# Shaping a minibinder against a FeoA-like domain

The starting design is a 79-residue minibinder that lays a helix across its target's sheet, pairs a strand with the sheet's edge and rests a second strand against a neighbouring helix. The target is a ferrous iron transporter FeoA-like domain-containing protein from Eubacteriales.

Target sequence: MYALSKAQAGDICTIKWMFGLPEAVDFLRQHHVEEGETIQVIRKLRDSLIIGVQNERVALGKEIADRIQV

Starting design: MKKLIRTVREFLRELEKEVRELKKKGKKGDQPVVVILHDGHHEHLFTLEFKFEPEEDLEDVLEKLEEKFEELIEKIEAQ

This is the structural model for those sequences.
Amino acid sequence: MYALSKAQAGDICTIKWMFGLPEAVDFLRQHHVEEGETIQVIRKLRDSLIIGVQNERVALGKEIADRIQV
Amino acid sequence: MKKLIRTVREFLRELEKEVRELKKKGKKGDQPVVVILHDGHHEHLFTLEFKFEPEEDLEDVLEKLEEKFEELIEKIEAQ
């Protein structure tokens, strides 16, 4: 288990758990970023990453990705 | 603030690359774009409903995407 911010482009990960402020966590879940969901890391940028989940692109700042364990 | 806006502009550039690839393949765009950022004090939660058809002009599609991202940057700067 490791933080999503450490993943590499092309990785396919299953989310194990998340933590953070309730609003951010609720917003992530609304967009299918939640425990048990499979995501693909599309791009890793300097201080962020872009993941694909279901039919959406989700751009995550590093501080958000640090709080998502895969 | 400067780091956050740089990150948003990097997202725009990556999405523009994807638009160009989809257009090259004759495919439509119908994937919502979600942006979730934290600047150490505030969370910036943003959803873009971005859609385009394969027959639309490429430069028109890119311009619409850029306008949506400029709106996001303005919201961040107002915070």

All structures and binding changes here come from a computer model's assessment of each variant, not from measurement. Each design is built on and compared with the reference, the best design so far.

## The helix and the paired strand

What happens when E14D shortens a helix glutamate that salt-bridges target R43, while V35R replaces a strand valine that grazes target F27 and A59? The pair is predicted to be deleterious. The model cannot place the binder reliably, and either the shorter reach or the bulky new charge could be responsible.

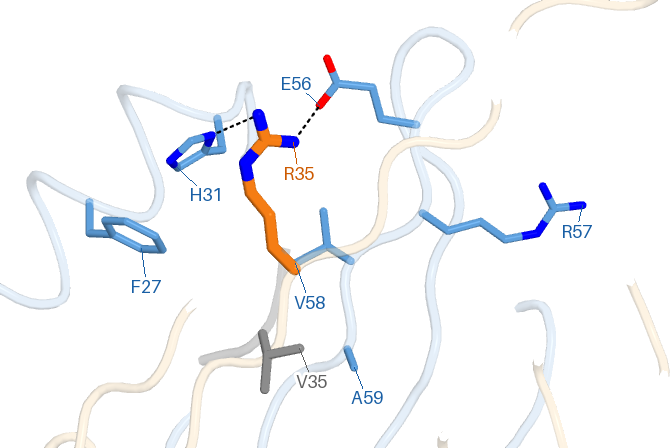
V35R near target F27, H31 and A59, with the old side chain gray, the new one orange and target residues blue. Only one of the repeated predictions is pictured each time, with dashes for its possible hydrogen bonds; the description keeps to bonds found in a majority of the models.

Does the helix need the aromatic ring that rests on target I50 and A59, which F11L removes? The mutation is predicted to be neutral and is not kept. Leucine reaches the same two residues, so a smaller hydrophobic side chain seems sufficient.

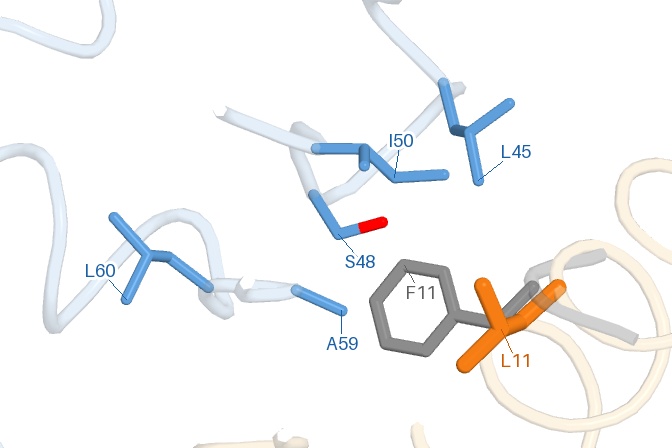
F11L beside target S48, I50 and A59.

What if E18W replaces the salt-bridge partner of target R57, and I36M alters a strand residue nestled among target F27, L28, L60 and I64? The result is a poorer predicted binder, with no dependable placement. Losing the charge pair or exchanging a strand-favoring residue for a flexible one might explain it.

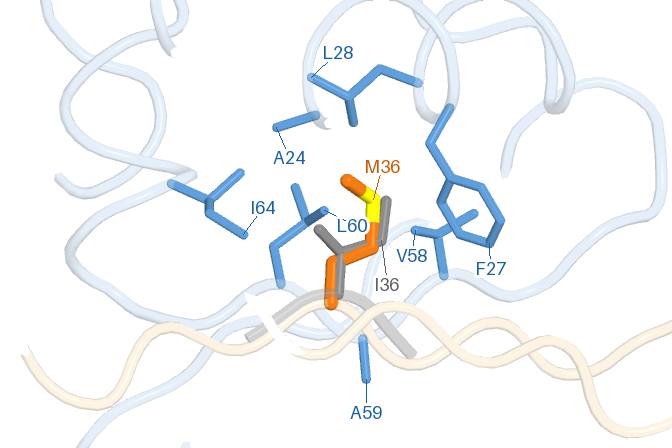
I36M among target F27, L28, L60 and I64.

Can L12Y, at a helix position with no lasting contact with the target, make a difference? Predicted binding stays about level. Tyrosine also stays out of the interface, which probably explains the indifference.

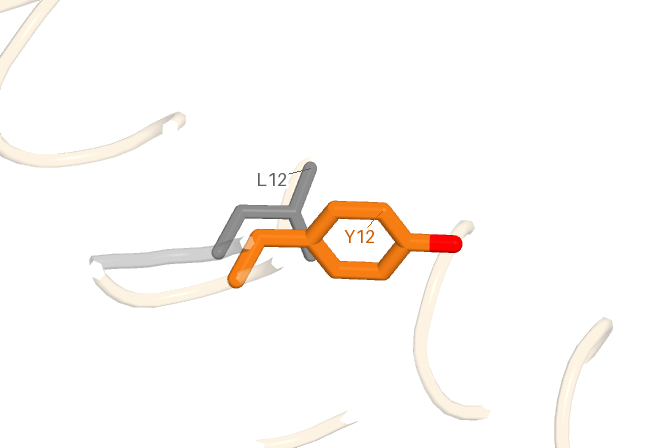
L12Y, with no target residue close enough to draw.

## The second strand and its neighbours

How does the second strand take F46V, which shrinks a side chain that only brushes target F27? The modelled interface holds steady. Valine brushes the same residue, suggesting that the ring adds little there.

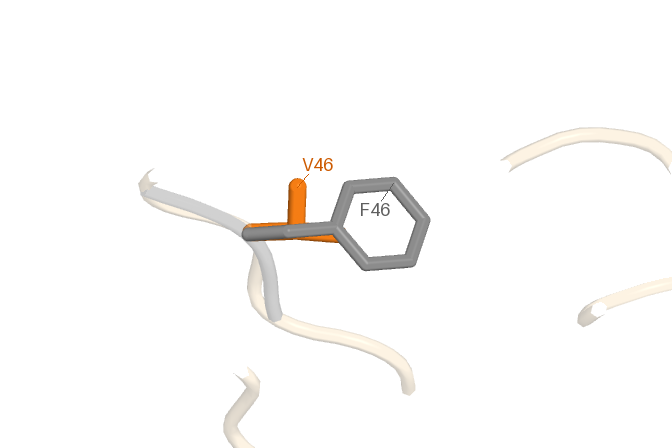
F46V, with no target residue within drawing range.

Is the charge in the helix's salt bridge to target R43 needed, or can E14Q remove it? There is no clear predicted gain or loss. Glutamine hydrogen-bonds to that arginine and still touches target I50, so a polar group of similar reach appears to serve.

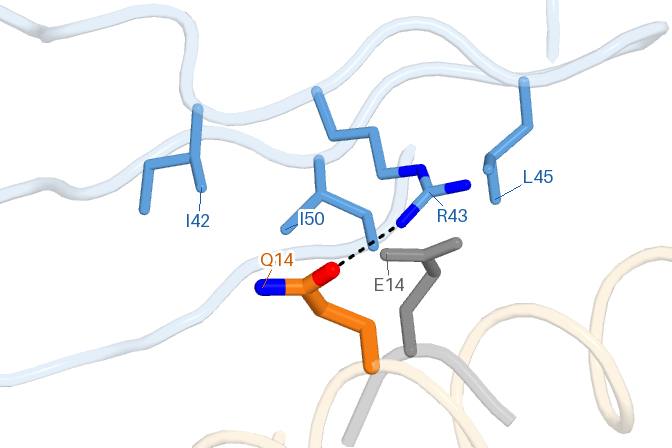
E14Q beside target R43, L45 and I50.

What does L45F do to a second-strand leucine lying against target E23 and F27? It is predicted to be neutral. The ring meets target A24 and F27, apparently trading one contact for a comparable one.

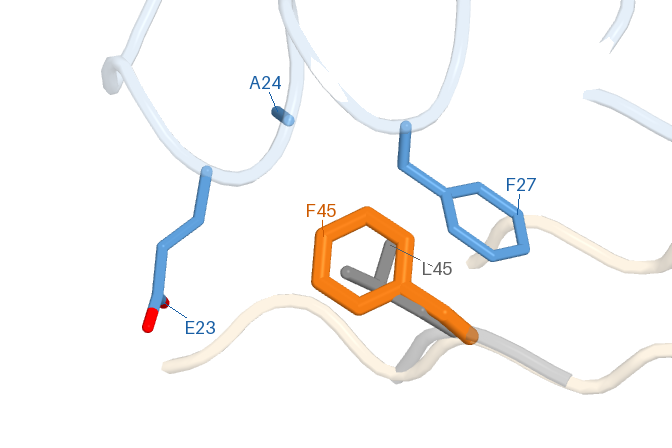
L45F next to target E23, A24 and F27.

Suppose F11Y adds a hydroxyl to the ring on target I50 and A59, while E43R reverses a charge that touches target L21 and A24 near E23: what follows? The modelled interface deteriorates, and the starting design remains the reference. No trustworthy arrangement emerges. A hydroxyl may be costly to bury on a nonpolar patch, but the arginine could equally be the cause.

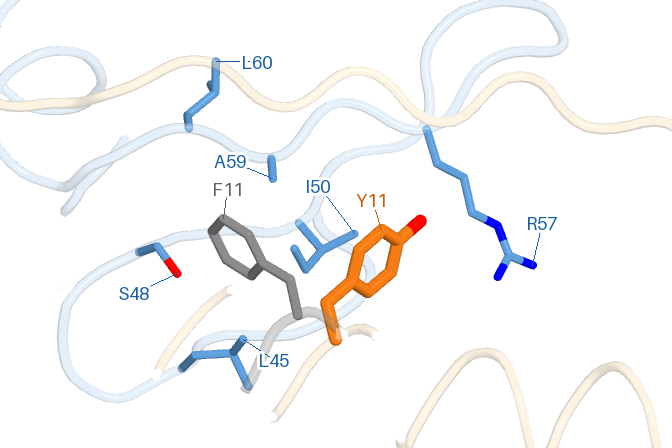
F11Y near target I50, A59 and L60.

What about F11I and E43H at those same positions, one facing target I50 and A59, the other target L21 and A24? Together they are predicted to boost binding, and this design becomes the reference. Isoleucine keeps the contact with target A59, while histidine touches target L21 and A24 without setting a negative charge beside target E23. Better fit or reduced repulsion could contribute, though this design cannot separate them.

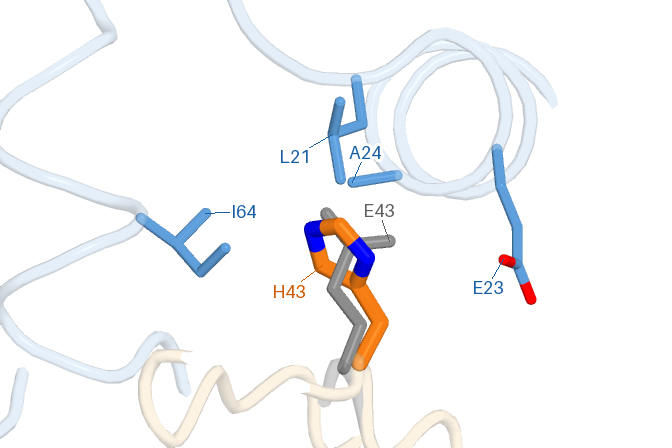
E43H beside target L21, E23 and A24.

## Along the edge of the target's sheet

How does the paired strand respond to V33D and V35W, where the first valine skims target R57 and the second target F27 and A59? The outcome is a predicted loss, and the binder's position becomes uncertain. Aspartate generally suits strands poorly and tryptophan needs much more room, so either may disturb the pairing.

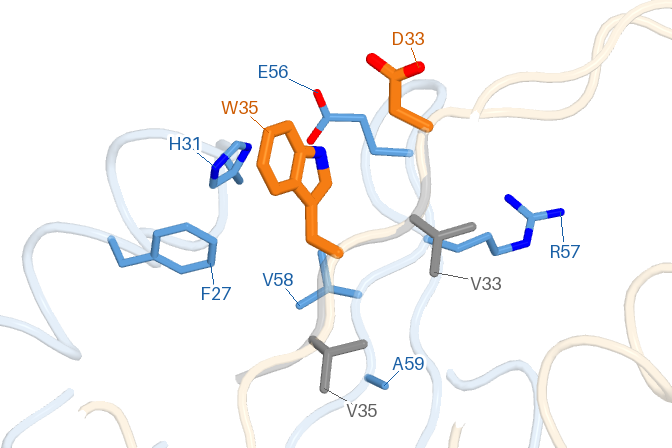
V35W and V33D near target F27, R57 and A59.

What comes of Q31L, at a glutamine now only glancing off target N55 and R57, together with H43E, which restores glutamate where histidine touches target L21 and A24? The modelled interface improves, and both mutations are carried forward. Leucine lies against target R57, while the glutamate makes no persistent contact. The second strand also rearranges its contacts: binder T47 and E49 meet target F27, and T47 leaves target H31. Leucine may suit the nonpolar stem of the arginine, but its effect is not isolated.

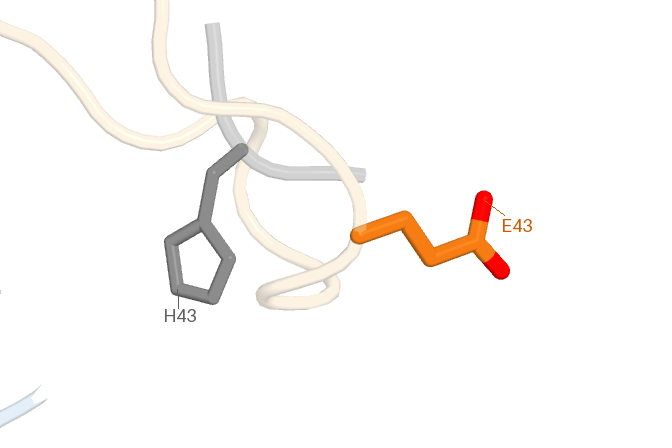
H43E, with the old binder laid onto the new pose and no target residue near enough to draw.

Does side-chain shape matter when I11L swaps isomers at the helix position touching target S48 and A59? The swap is predicted to diminish binding. Leucine contacts target I50 instead, and binder L31 loses its contact with target R57. Since leucine earlier matched phenylalanine, isoleucine's branching close to the backbone may seat the helix better than either.

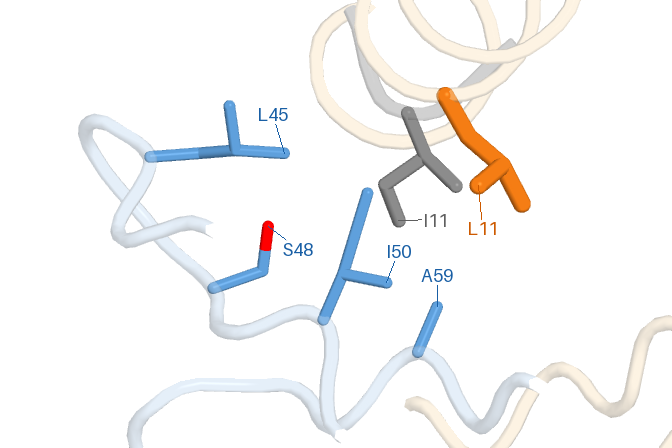
I11L among target S48, I50 and A59.

Can I36K put a lysine where isoleucine meets target A24, F27, L28, L60 and I64? This is a far poorer predicted binder, for which the model finds no convincing placement. The likely reason is the cost of burying a charge among hydrophobic side chains, right where the binder's backbone bonds to target A59 and G61.

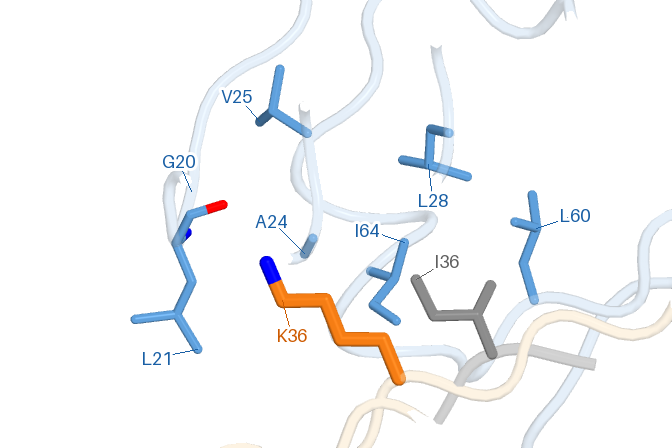
I36K laid onto the earlier design's pose, near target A24, L28, L60 and I64.

What if L31Q returns glutamine to the spot against target R57, while D39H changes a loop residue that makes no regular target contact? The combination is predicted to be deleterious. Glutamine hydrogen-bonds to the arginine, but binder T47 and E49 lose target F27. This fits a preference for leucine at binder position 31, although the loop mutation may share the blame.

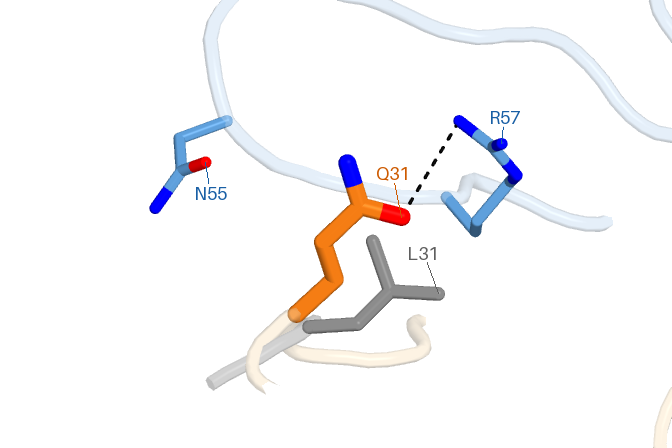
L31Q beside target N55 and R57.

Will L22I register, given that this helix leucine scarcely reaches target R57? It is predicted to be beneficial and joins the reference. Isoleucine has no stable contact with the target, so the contacts do not explain the gain.

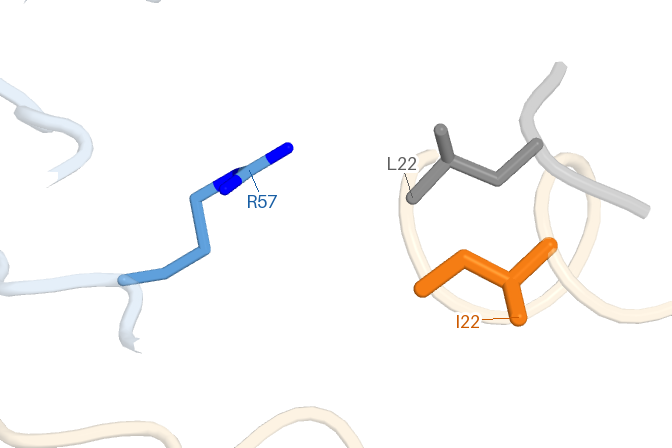
L22I with target R57.

What happens when I36A trims to a methyl group the side chain lying among target A24, F27, L28, L60 and I64? The design is a better predicted binder and becomes the reference. Alanine only grazes target E63 and I64, and the binder shifts: its D30 takes over from its P32 the backbone hydrogen bond to target R57. The strand appears to slide by two residues, a step that keeps side chains pointing to the same face of a sheet. Removing the large side chain may allow this alternative pairing.

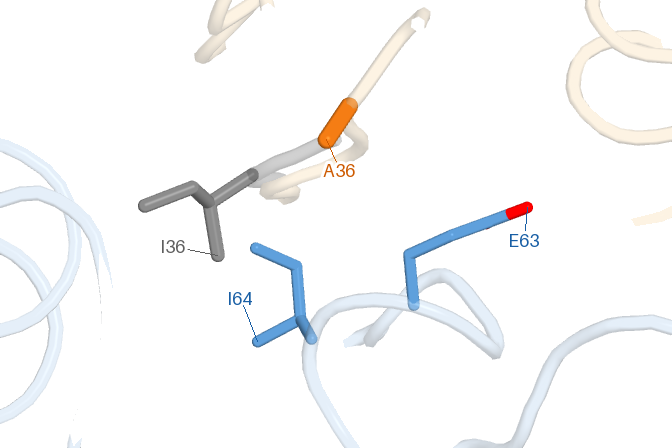
I36A near target E63 and I64, with the old binder laid onto the new pose.

Binder D30 now sits against the like-charged target E56, so what does D30I do? It is predicted to be neutral and is left behind. The binder shifts again, isoleucine has no consistent target contact, and binder K3 gains a salt bridge to target E63. Any relief from repulsion may be offset by losing this position's backbone bond to target R57.

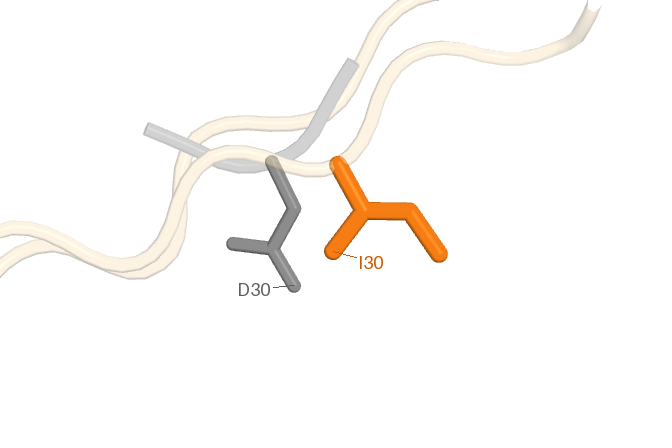
D30I, with the old binder laid onto the new pose and no target residue in drawing range.

How does E14D fare alone, shortening the glutamate that touches target L45 and salt-bridges target R43? It brings a predicted loss. Aspartate keeps the salt bridge, but the binder moves, its P32 resuming the earlier backbone bond to target R57 and its L15 leaving target I50. With glutamine tolerated earlier, reach seems to matter more than charge here.

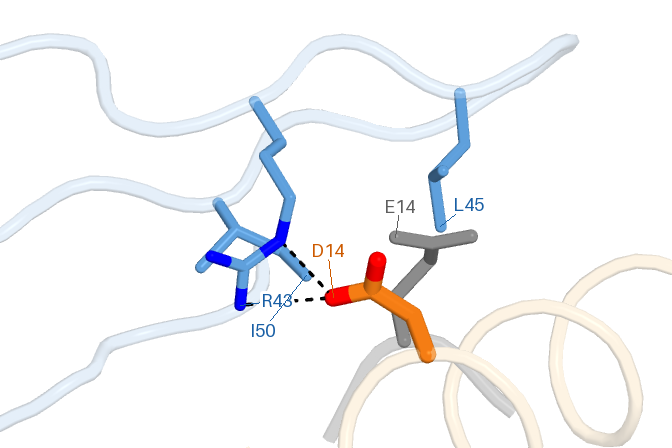
E14D against target R43, L45 and I50.

What does P32V do at a strand proline that touches target F27, H31 and V58 and bonds through its backbone to target A59? The modelled interface improves, and the mutation is kept. Valine retains those contacts and adds a backbone hydrogen bond to target R57, while binder V34 gains target L60. Proline has no amide hydrogen to donate, so valine probably completes the strand pairing.

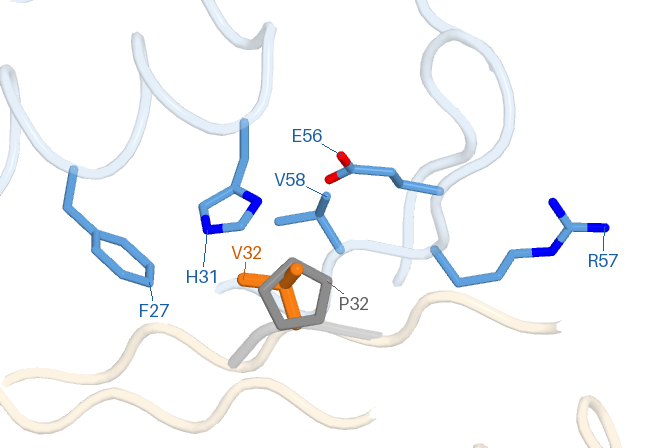
P32V beside target F27, H31, R57 and V58.

## The interface as a whole

That last design is the best overall, carrying F11I, L22I, Q31L, P32V and I36A, with binder position 43 back at its original glutamate. It is a far better predicted binder than the start, and its interface is modelled with confidence.

Final design: MKKLIRTVREILRELEKEVREIKKKGKKGDLVVVVALHDGHHEHLFTLEFKFEPEEDLEDVLEKLEEKFEELIEKIEAQ

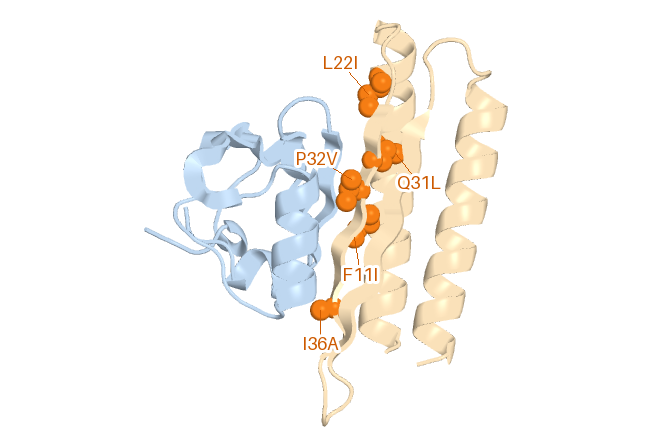
The final complex, with the target pale blue, the binder pale orange and side chains that differ from the start as orange spheres.

The predictions favor a binder strand that pairs with the backbone of target R57, A59 and G61, here through binder positions 30, 32 and 34. Valines at 32 and 34 suit the strand and cover the largely hydrophobic surface of target F27, H31, V58, L60 and I64. This arrangement goes with a small alanine at binder position 36. Leucine at 31, against target R57, also appears preferred, though it is never tested alone.

On the binder's helix, the predictions favor isoleucine at 11 against target S48 and A59, a polar side chain of glutamate's length at 14 facing target R43, and, for unclear reasons, isoleucine at 22. Binder K3, E10 and E18 supply complementary charges for target D47, R46, and R43 with R57, respectively. The second strand covers target L21, A24, F27 and H31, and tolerates the hydrophobic swaps tried at binder positions 45 and 46.

The changes to avoid in the binder, by these predictions, are lysine at 36 above all, then proline at 32, aspartate at 14 and leucine in place of isoleucine at 11. Charged or bulky replacements for the valines at 33 and 35 are also suspect, as are tyrosine at 11, tryptophan at 18, methionine at 36 and arginine at 43, although each is seen only alongside another mutation.